# Designing a nanobody against a cupin domain

Our target is a cupin type-2 domain-containing protein from unclassified Alphaproteobacteria.

Target sequence: MRNKMMAAAAAAMVIAAGTALAQSGGVMAVSQGPNTQTYDIPPDSKPQTVIITTRAFKPGESASPHIHHGVELAEVISGTVEVYRKGQKPEIVKAGGSFLIPREAPHDARNIGTDDVQLAVTLVIDKGTAPRTPVDAAQLK

Starting nanobody, numbered sequentially along the chain: EVQLVESGGGVVQPGGSLRLSCVASRIDVSKTDMAWYRQTPGNQRDWLATIMSTGATIYADSVKGRFTVSRDNAKNTVYLQMNSLRPEDTALYYCRDDDGDYWGQGTLVTVSS

Modelled complex:
């Protein structure tokens, strides 16, 4: 068992969608604790692909607006990243912090610091789909 | 400004092969995720393949086993090798810098039956 799920939490309490939305399409985070964040992921009827990888951003670089056909889990290994989600204030995540992007959620991430950002990223996405699907920046409003 | 220039499109018979090139400037293809898409008139662009900054490659099911994405870091160039081409592969082919949201102008591939 060498696969470790990188738990992500950006805040003390989990952003909860309404009961129907959270249960049908979202990821409901369950708890937060020292060095541990847990999330419930809804069951999926399609085969999934797990991608475990890293991303690096130089100061000022961004991921550009996109979605995933699945869940993104990320831990900030070094540096400081600002995460943009549709309809939410930007979230600043520093080294040792983590974040989660629900299925189909428009988002972006930018290195707002002066040092390189290194992320450890796990994607759990529908098999045969792009790791990142671009969206217009207007979708982040 | 970032520029991506695709080339290598053309007319080929079914079963044939083509190699597309995407030459990048003002970005380092070895430090970003690079992808290939294609588009037919009236449709959204379809994702085909991604070569991640780590070098790992991921393919759409429709092209897996026939198409291969690769890169030459010294030439700052990404390639799409297309084998066993079919008439339904006829499209305008684009490369994209996924991190910077930059697109090339596209190169036309026509597979004539």
């Amino acid at each position: 068992m060498r696969n470790k799920m990188m738990a992500a939490a950006a805040a003390a309490m989990v952003i909860a969608a309404g009961t129907a939305l959270a249960q049908s399409g979202g990821v409901m985070a369950v708890s937060q604790g020292p060095n541990t964040q847990t999330y419930d992921i809804p069951p999926d009827s399609k085969p999934q692909t797990v991608i475990i990888t890293t991303r690096a951003f130089k100061p000022g670089e961004s991921a550009s607006p996109h979605i995933h056909h699945g869940v993104e889990l990320a831990e900030v290994i070094s540096g400081t990243v600002e995460v943009y989600r549709k309809g939410q204030k930007p979230e600043i995540v520093k080294a040792g912090g983590s974040f989660l992007i629900p299925r189909e959620a428009p988002h972006d991430a930018r290195n707002i610091g002066t040092d390189d950002v290194q992320l450890a990223v796990t994607l759990v996405i529908d098999k045969g789909t792009a790791p990142r699907t671009p969206v217009d920046a207007a979708q982040l409003k | 400004e970032v520029q991506l220039v695709e080339s290598g499109g053309g007319v080929v018979q079914p079963g044939g092969s083509l190699r597309l090139s995407c030459v990048a400037s003002r970005i380092d293809v070895s430090k970003t995720d690079m992808a290939w898409y294609r588009q037919t008139p009236g449709n959204q662009r379809d994702w085909l393949a991604t070569i991640m900054s780590t070098g790992a490659t991921i393919y759409a099911d429709s092209v897996k086993g026939r198409f291969t994405v690769s890169r030459d870091n010294a030439k700052n160039t990404v390639y799409l090798q297309m084998n066993s081409l079919r008439p339904e592969d006829t499209a305008l082919y684009y490369c994209r810098d996924d991190d910077g949201d930059y697109w090339g102008q596209g190169t036309l591939v026509t597979v004539s039956s």

Every structure and outcome we discuss is computed, and none has been checked by experiment.

## D101→N

Introduced into the starting nanobody, D101→N produces no net change in predicted binding. This CDR3 aspartate only grazes the target's P134, and asparagine does the same. With so little contact, its charge seems to matter little in this setting. The starting nanobody remains our parent sequence, the best design so far, on which the next edit is made.

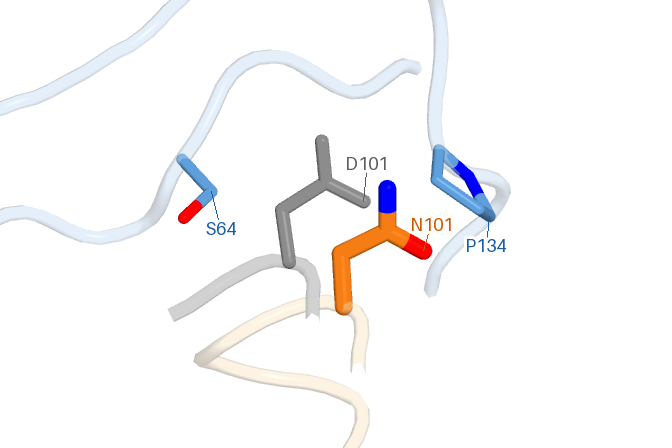
D101→N near the target's S64 and P134, with the old side chain in gray, the new one in orange and target residues in blue. Here and below, any dashes link polar atoms that lie close in one sampled model; a bond that most other predictions lack is treated as absent in the text.

## I58→R

With I58→R, the binder is predicted to bind the target far less avidly. The CDR2 isoleucine rests against the target's I51, on a strand, and P131, in a loop. With arginine, the complex has no reliable predicted arrangement. Both neighbours are nonpolar, so the likely trouble is a charge placed where nothing compensates for its lost water. We keep isoleucine.

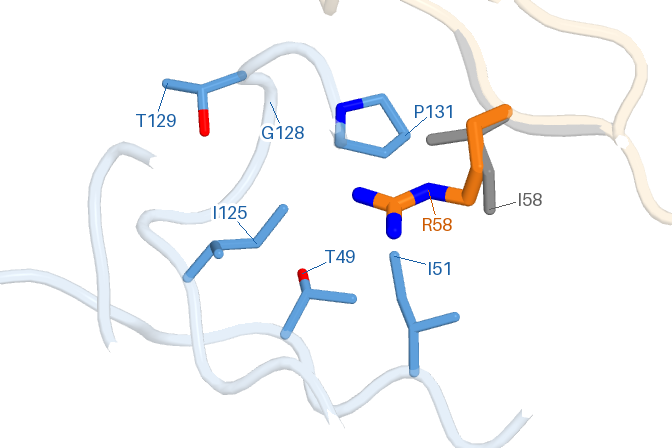
I58→R, overlaid on the parent sequence's pose, among target residues including I51, T129 and P131.

## T50→Q

Taken alone, the T50→Q variant is expected to bind about as tightly as the parent sequence. Threonine and glutamine both lean on the target's P131 from CDR2. Elsewhere, the binder's D98 gains a salt bridge to the target's R132, while its M52 leaves the target's I51 and its D99 loses a backbone hydrogen bond to the target's S64. These shifts may roughly cancel, and we leave the edit behind.

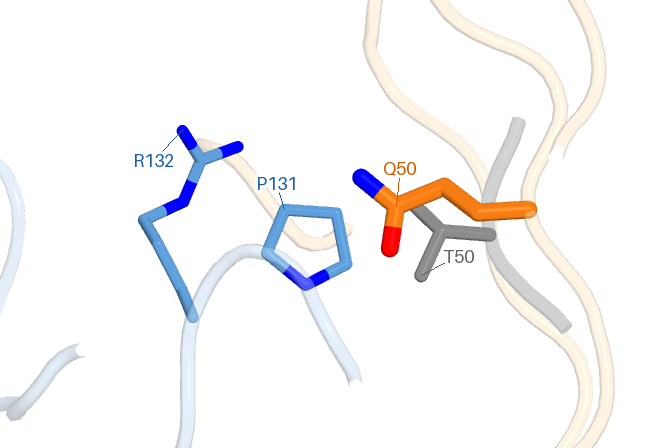
T50→Q beside the target's P131 and R132.

## R96→F

In the parent sequence, R96→F produces a predicted gain in binding. This CDR3 position lies against the target's P134 both before and after. A flat aromatic ring is a natural partner for proline, and it plausibly suits the spot better than a flexible, charged arginine.

The surroundings change too. The binder's D98 and D101 both gain salt bridges to the target's R132, perhaps helped by the removal of a competing positive charge, although D99 loses its backbone hydrogen bond to the target's S64. We carry F96 forward.

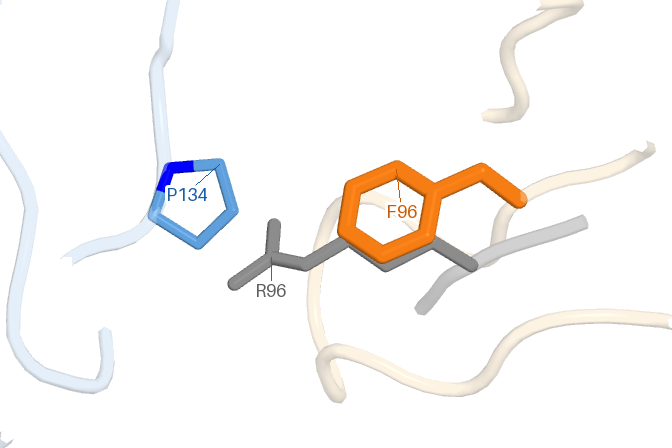
R96→F next to the target's P134.

## Y59→F

With Y59→F, we expect the binder to hold the target much as before. The CDR2 tyrosine just brushes the target's G128, and phenylalanine makes no lasting contact at all. The hydroxyl appears dispensable at this edge of the interface, but removing it earns nothing, so tyrosine stays.

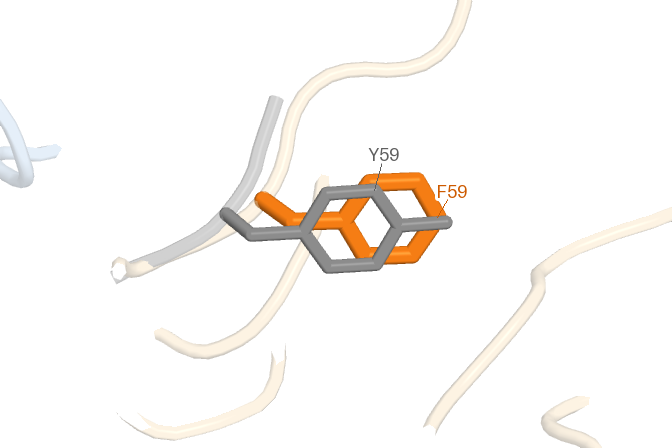
Y59→F, with no target residue close enough to be drawn.

## M52→N

The M52→N variant is predicted to bind far less tightly than the parent sequence. Methionine reaches from CDR2 onto the target's strand residues I51 and T53, whereas the asparagine design yields no trustworthy model of the complex. A short, polar amide probably cannot cover the surface that a long, pliable, nonpolar chain does. We retain methionine.

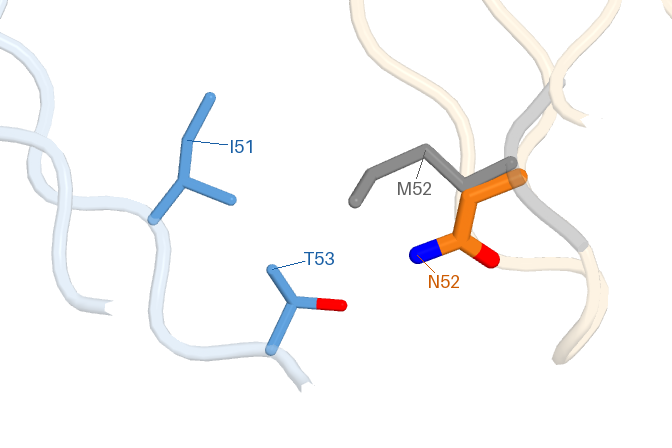
M52→N by the target's I51 and T53.

## D99→S

Introduced into the parent sequence, D99→S leaves predicted binding essentially unchanged. In the starting nanobody, this CDR3 aspartate forms salt bridges with the target's R55 and R132. In the current model, however, it only skims those residues, along with the target's A63 and S64. Serine is similarly loose, near the target's R55 and S62 to S64. The negative charge does not seem essential, and we set the edit aside.

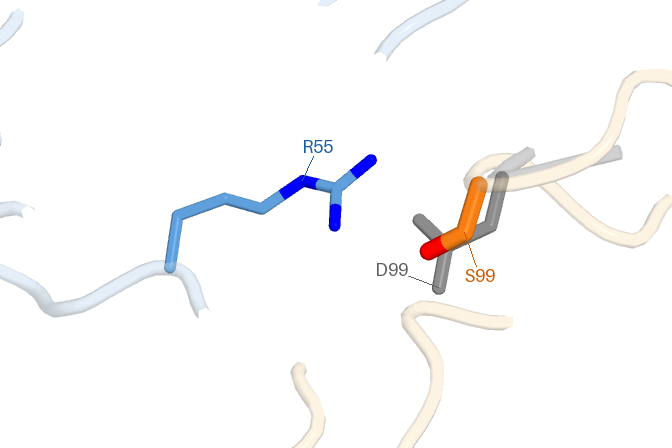
D99→S near the target's R55.

## F96→D

With F96→D, the binder is predicted to bind far less avidly. Phenylalanine sits against the target's P134, and with aspartate no dependable pose emerges. Notice that arginine works tolerably here, so charge as such is not the whole explanation. Arginine and phenylalanine both offer a broad surface to the proline, while aspartate is short and adds a negative charge to an already acidic CDR3. F96 stays.

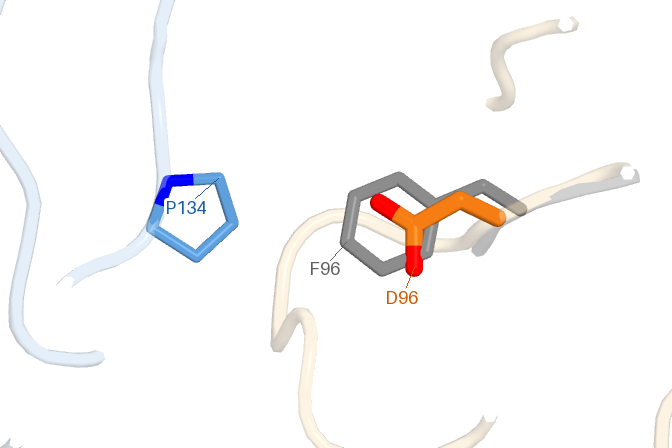
F96→D next to the target's P134.

## I58→F

Taken alone, the I58→F variant is predicted to bind more tightly than the parent sequence. By now the isoleucine meets only the target's P131, whereas phenylalanine spans both P131 and I51. The binder's M52 shifts as well, leaving the target's I51 and T53 for P131. The larger ring seems to fill this nonpolar patch more completely, without the charge that arginine brings. F58 joins F96 in the parent sequence.

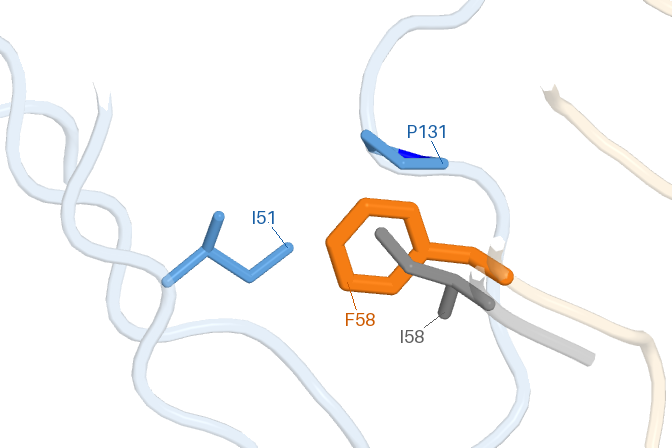
I58→F beside the target's I51 and P131.

## D99→P

In this new parent sequence, D99→P produces no net change in modelled binding. Here the aspartate has a salt bridge to the target's R55 and a backbone hydrogen bond to its S64. Proline keeps the hydrogen bond but gives up the salt bridge, and the binder's D101 also loses its pairing with the target's R132.

The contacts alone don't explain why those losses cost so little. As with serine, though, we see that position 99 can do without its charge. The edit is not kept.

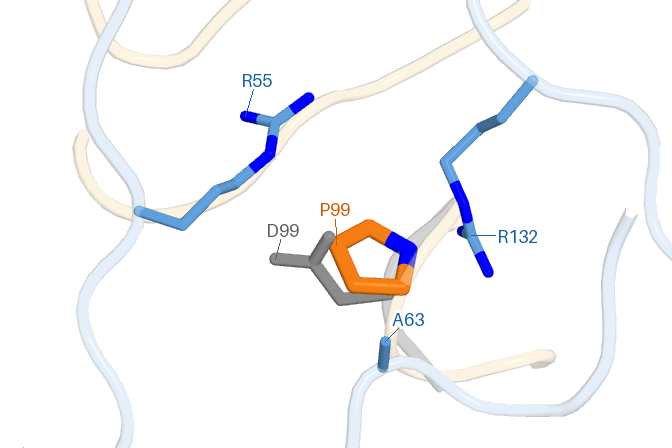
D99→P among the target's R55, A63 and R132.

## F58→P

With F58→P, the binder is expected to bind the target less avidly. Proline still meets the target's P131 but no longer reaches I51. The binder's M52 returns to the target's I51 and T53, and the binder's T54 also settles against T53, yet these additions apparently fall short of replacing the aromatic ring. Proline may also strain the CDR2 backbone. We stay with phenylalanine.

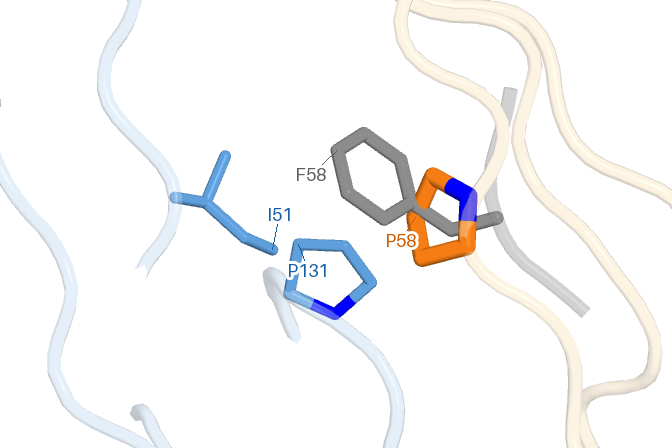
F58→P beside the target's I51 and P131.

## D98→K

The D98→K variant is expected to bind far less tightly than the parent sequence. This CDR3 aspartate lies along the target's R132 and holds it through both a salt bridge and a backbone hydrogen bond. With lysine, the binder finds no convincing placement on the target. Reversing the charge presumably turns attraction to that arginine into repulsion, so we keep D98.

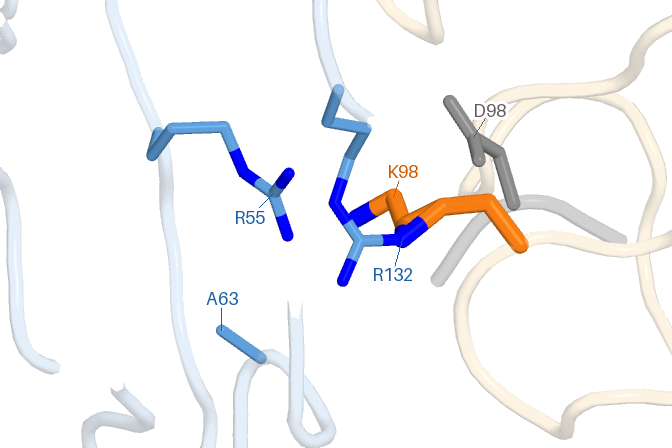
D98→K among the target's R55, A63 and R132.

## D99→H

Introduced into the parent sequence, D99→H produces a gain in predicted binding. The backbone hydrogen bond to the target's S64 remains, and the salt bridge to the target's R55 gives way to close packing against that same arginine.

An imidazole ring can lie against a guanidinium group and, when neutral, accept a hydrogen bond from it. That snug fit may be what aspartate, serine and proline all lack. We carry H99 forward.

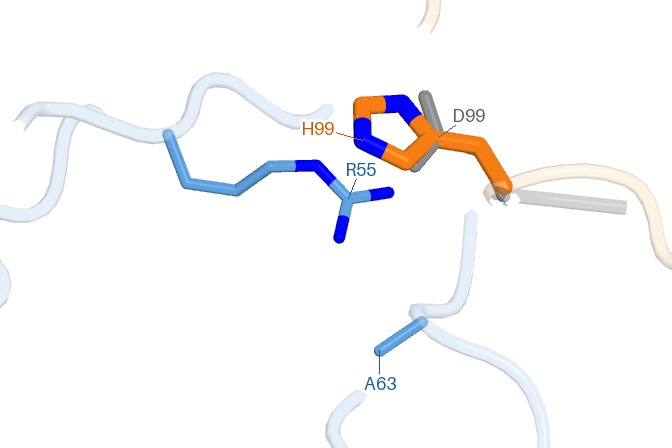
D99→H by the target's R55 and A63.

## F58→Y

With F58→Y, the binder is predicted to bind much as before. Tyrosine covers the target's I51 and P131 as phenylalanine does. The binder's M52 regains the target's I51, while its H99 loses the backbone hydrogen bond to the target's S64. The ring seems to be what counts, with the hydroxyl merely tolerated, and the parent sequence keeps phenylalanine.

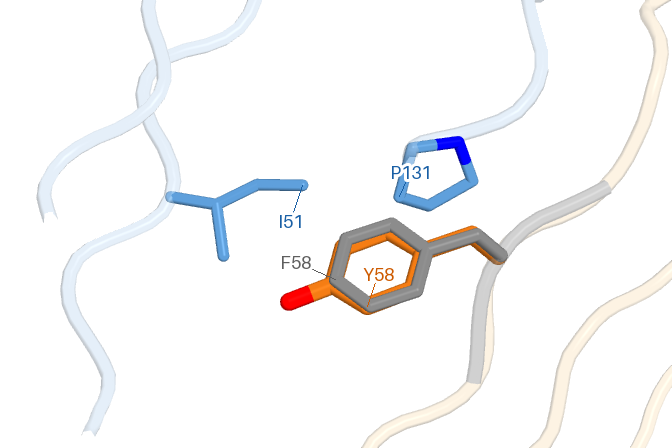
F58→Y beside the target's I51 and P131.

## F58→P alongside H99

Made now in the presence of H99, the F58→P variant is predicted to bind less tightly than the parent sequence. This time proline contacts both I51 and P131 on the target. The binder also gains packing between its W47 and the target's G128, its T50 and the target's P131, and its M52 and the target's T53, while H99 loses its backbone hydrogen bond to the target's S64.

So touching the same residues is no guarantee of an equally good fit. Proline's small ring probably covers the patch less well in either background, and F58 stays.

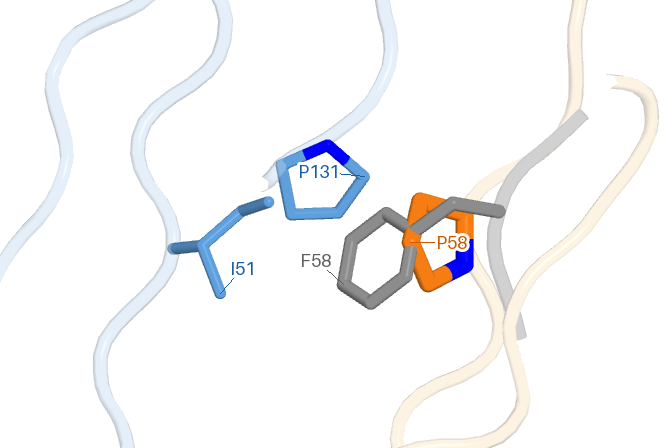
F58→P in the H99 background, with the target's I51 and P131.

## D101→N alongside F58, F96 and H99

Introduced into the current parent sequence, D101→N produces a predicted gain in binding. The aspartate forms a salt bridge with the target's R132. Asparagine keeps a hydrogen bond to that arginine, adds one to the backbone of the target's P65, and nestles against the target's S64. Its amide can donate as well as accept hydrogen bonds, which plausibly lets it link the two target loops.

Remember that this same edit is neutral in the starting nanobody, where position 101 hardly reaches the target. The intervening edits seem to have put it where an amide is useful, though we cannot single out which is responsible. We keep N101.

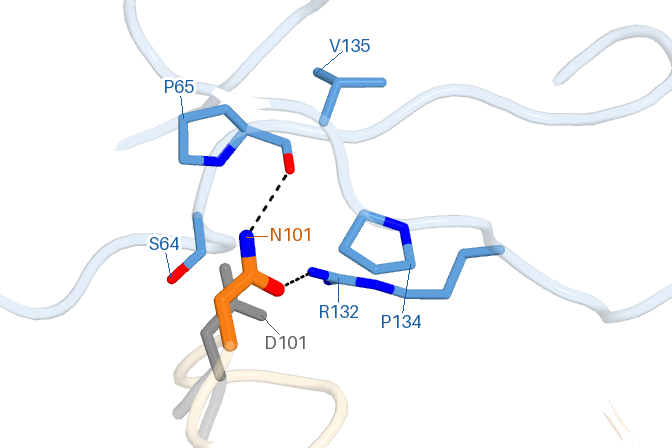
D101→N among the target's S64, P65, R132, P134 and V135.

## T57→L

With T57→L, we expect the binder to bind much as it already does. Neither threonine nor leucine at this CDR2 position stays in contact with the target, so the added nonpolar surface appears to have nothing to work on. The binder's H99 loses a hydrogen bond to the target's R55, without a clear effect on the outcome. Threonine stays.

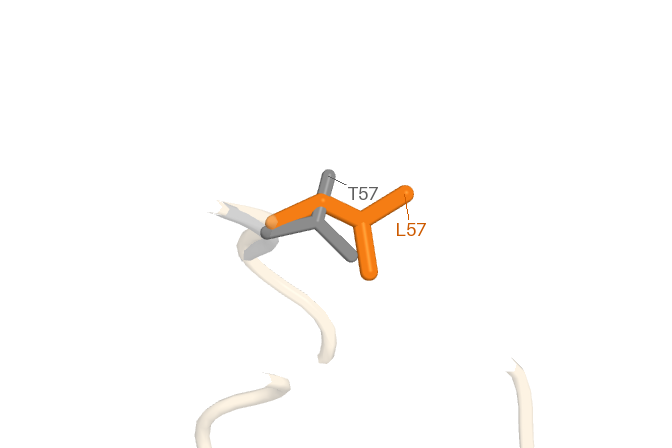
T57→L, with no target residue near enough to be shown.

## What this target wants

The best design carries I58→F, R96→F, D99→H and D101→N. It has a confidently modelled interface and is predicted to bind far better than the starting nanobody.

Final sequence: EVQLVESGGGVVQPGGSLRLSCVASRIDVSKTDMAWYRQTPGNQRDWLATIMSTGATFYADSVKGRFTVSRDNAKNTVYLQMNSLRPEDTALYYCFDDHGNYWGQGTLVTVSS

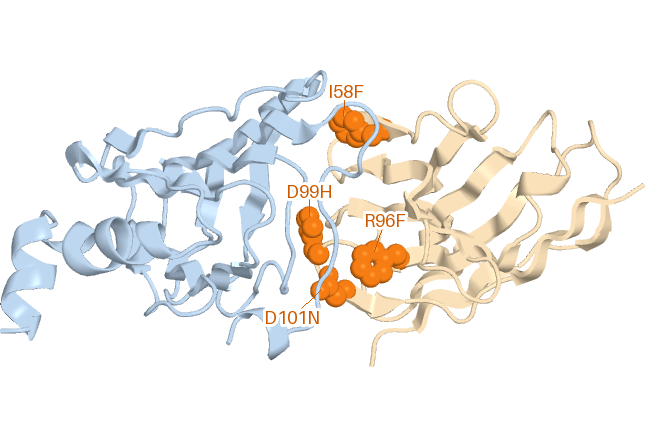
The whole final complex, with the target in pale blue, the binder in pale orange and the side chains that differ from the start as orange spheres.

The predictions favor nonpolar cover for the target's I51, P131 and P134. The binder's framework W47 rests on the target's T129 to P131, and M52 also meets P131. Position 58 does best with an aromatic ring spanning I51 and P131, whether phenylalanine or tyrosine. Position 96 does best with phenylalanine against P134.

Around the target's arginines, the predictions favor specific polar partners over a uniformly acidic CDR3. The binder's D98 supplies the negative charge for R132. Its H99 packs against and hydrogen-bonds with R55, and has a backbone hydrogen bond to S64. With the other edits in place, its N101 connects the target's S64 and P65 to R132.

The models argue strongly against arginine at binder position 58, asparagine at 52, aspartate at 96 and lysine at 98, and more moderately against proline at 58. The edits tried at 50, 57 and 59 make little predicted difference. And as position 101 shows us, a neutral edit can be worth another look once the interface around it has changed.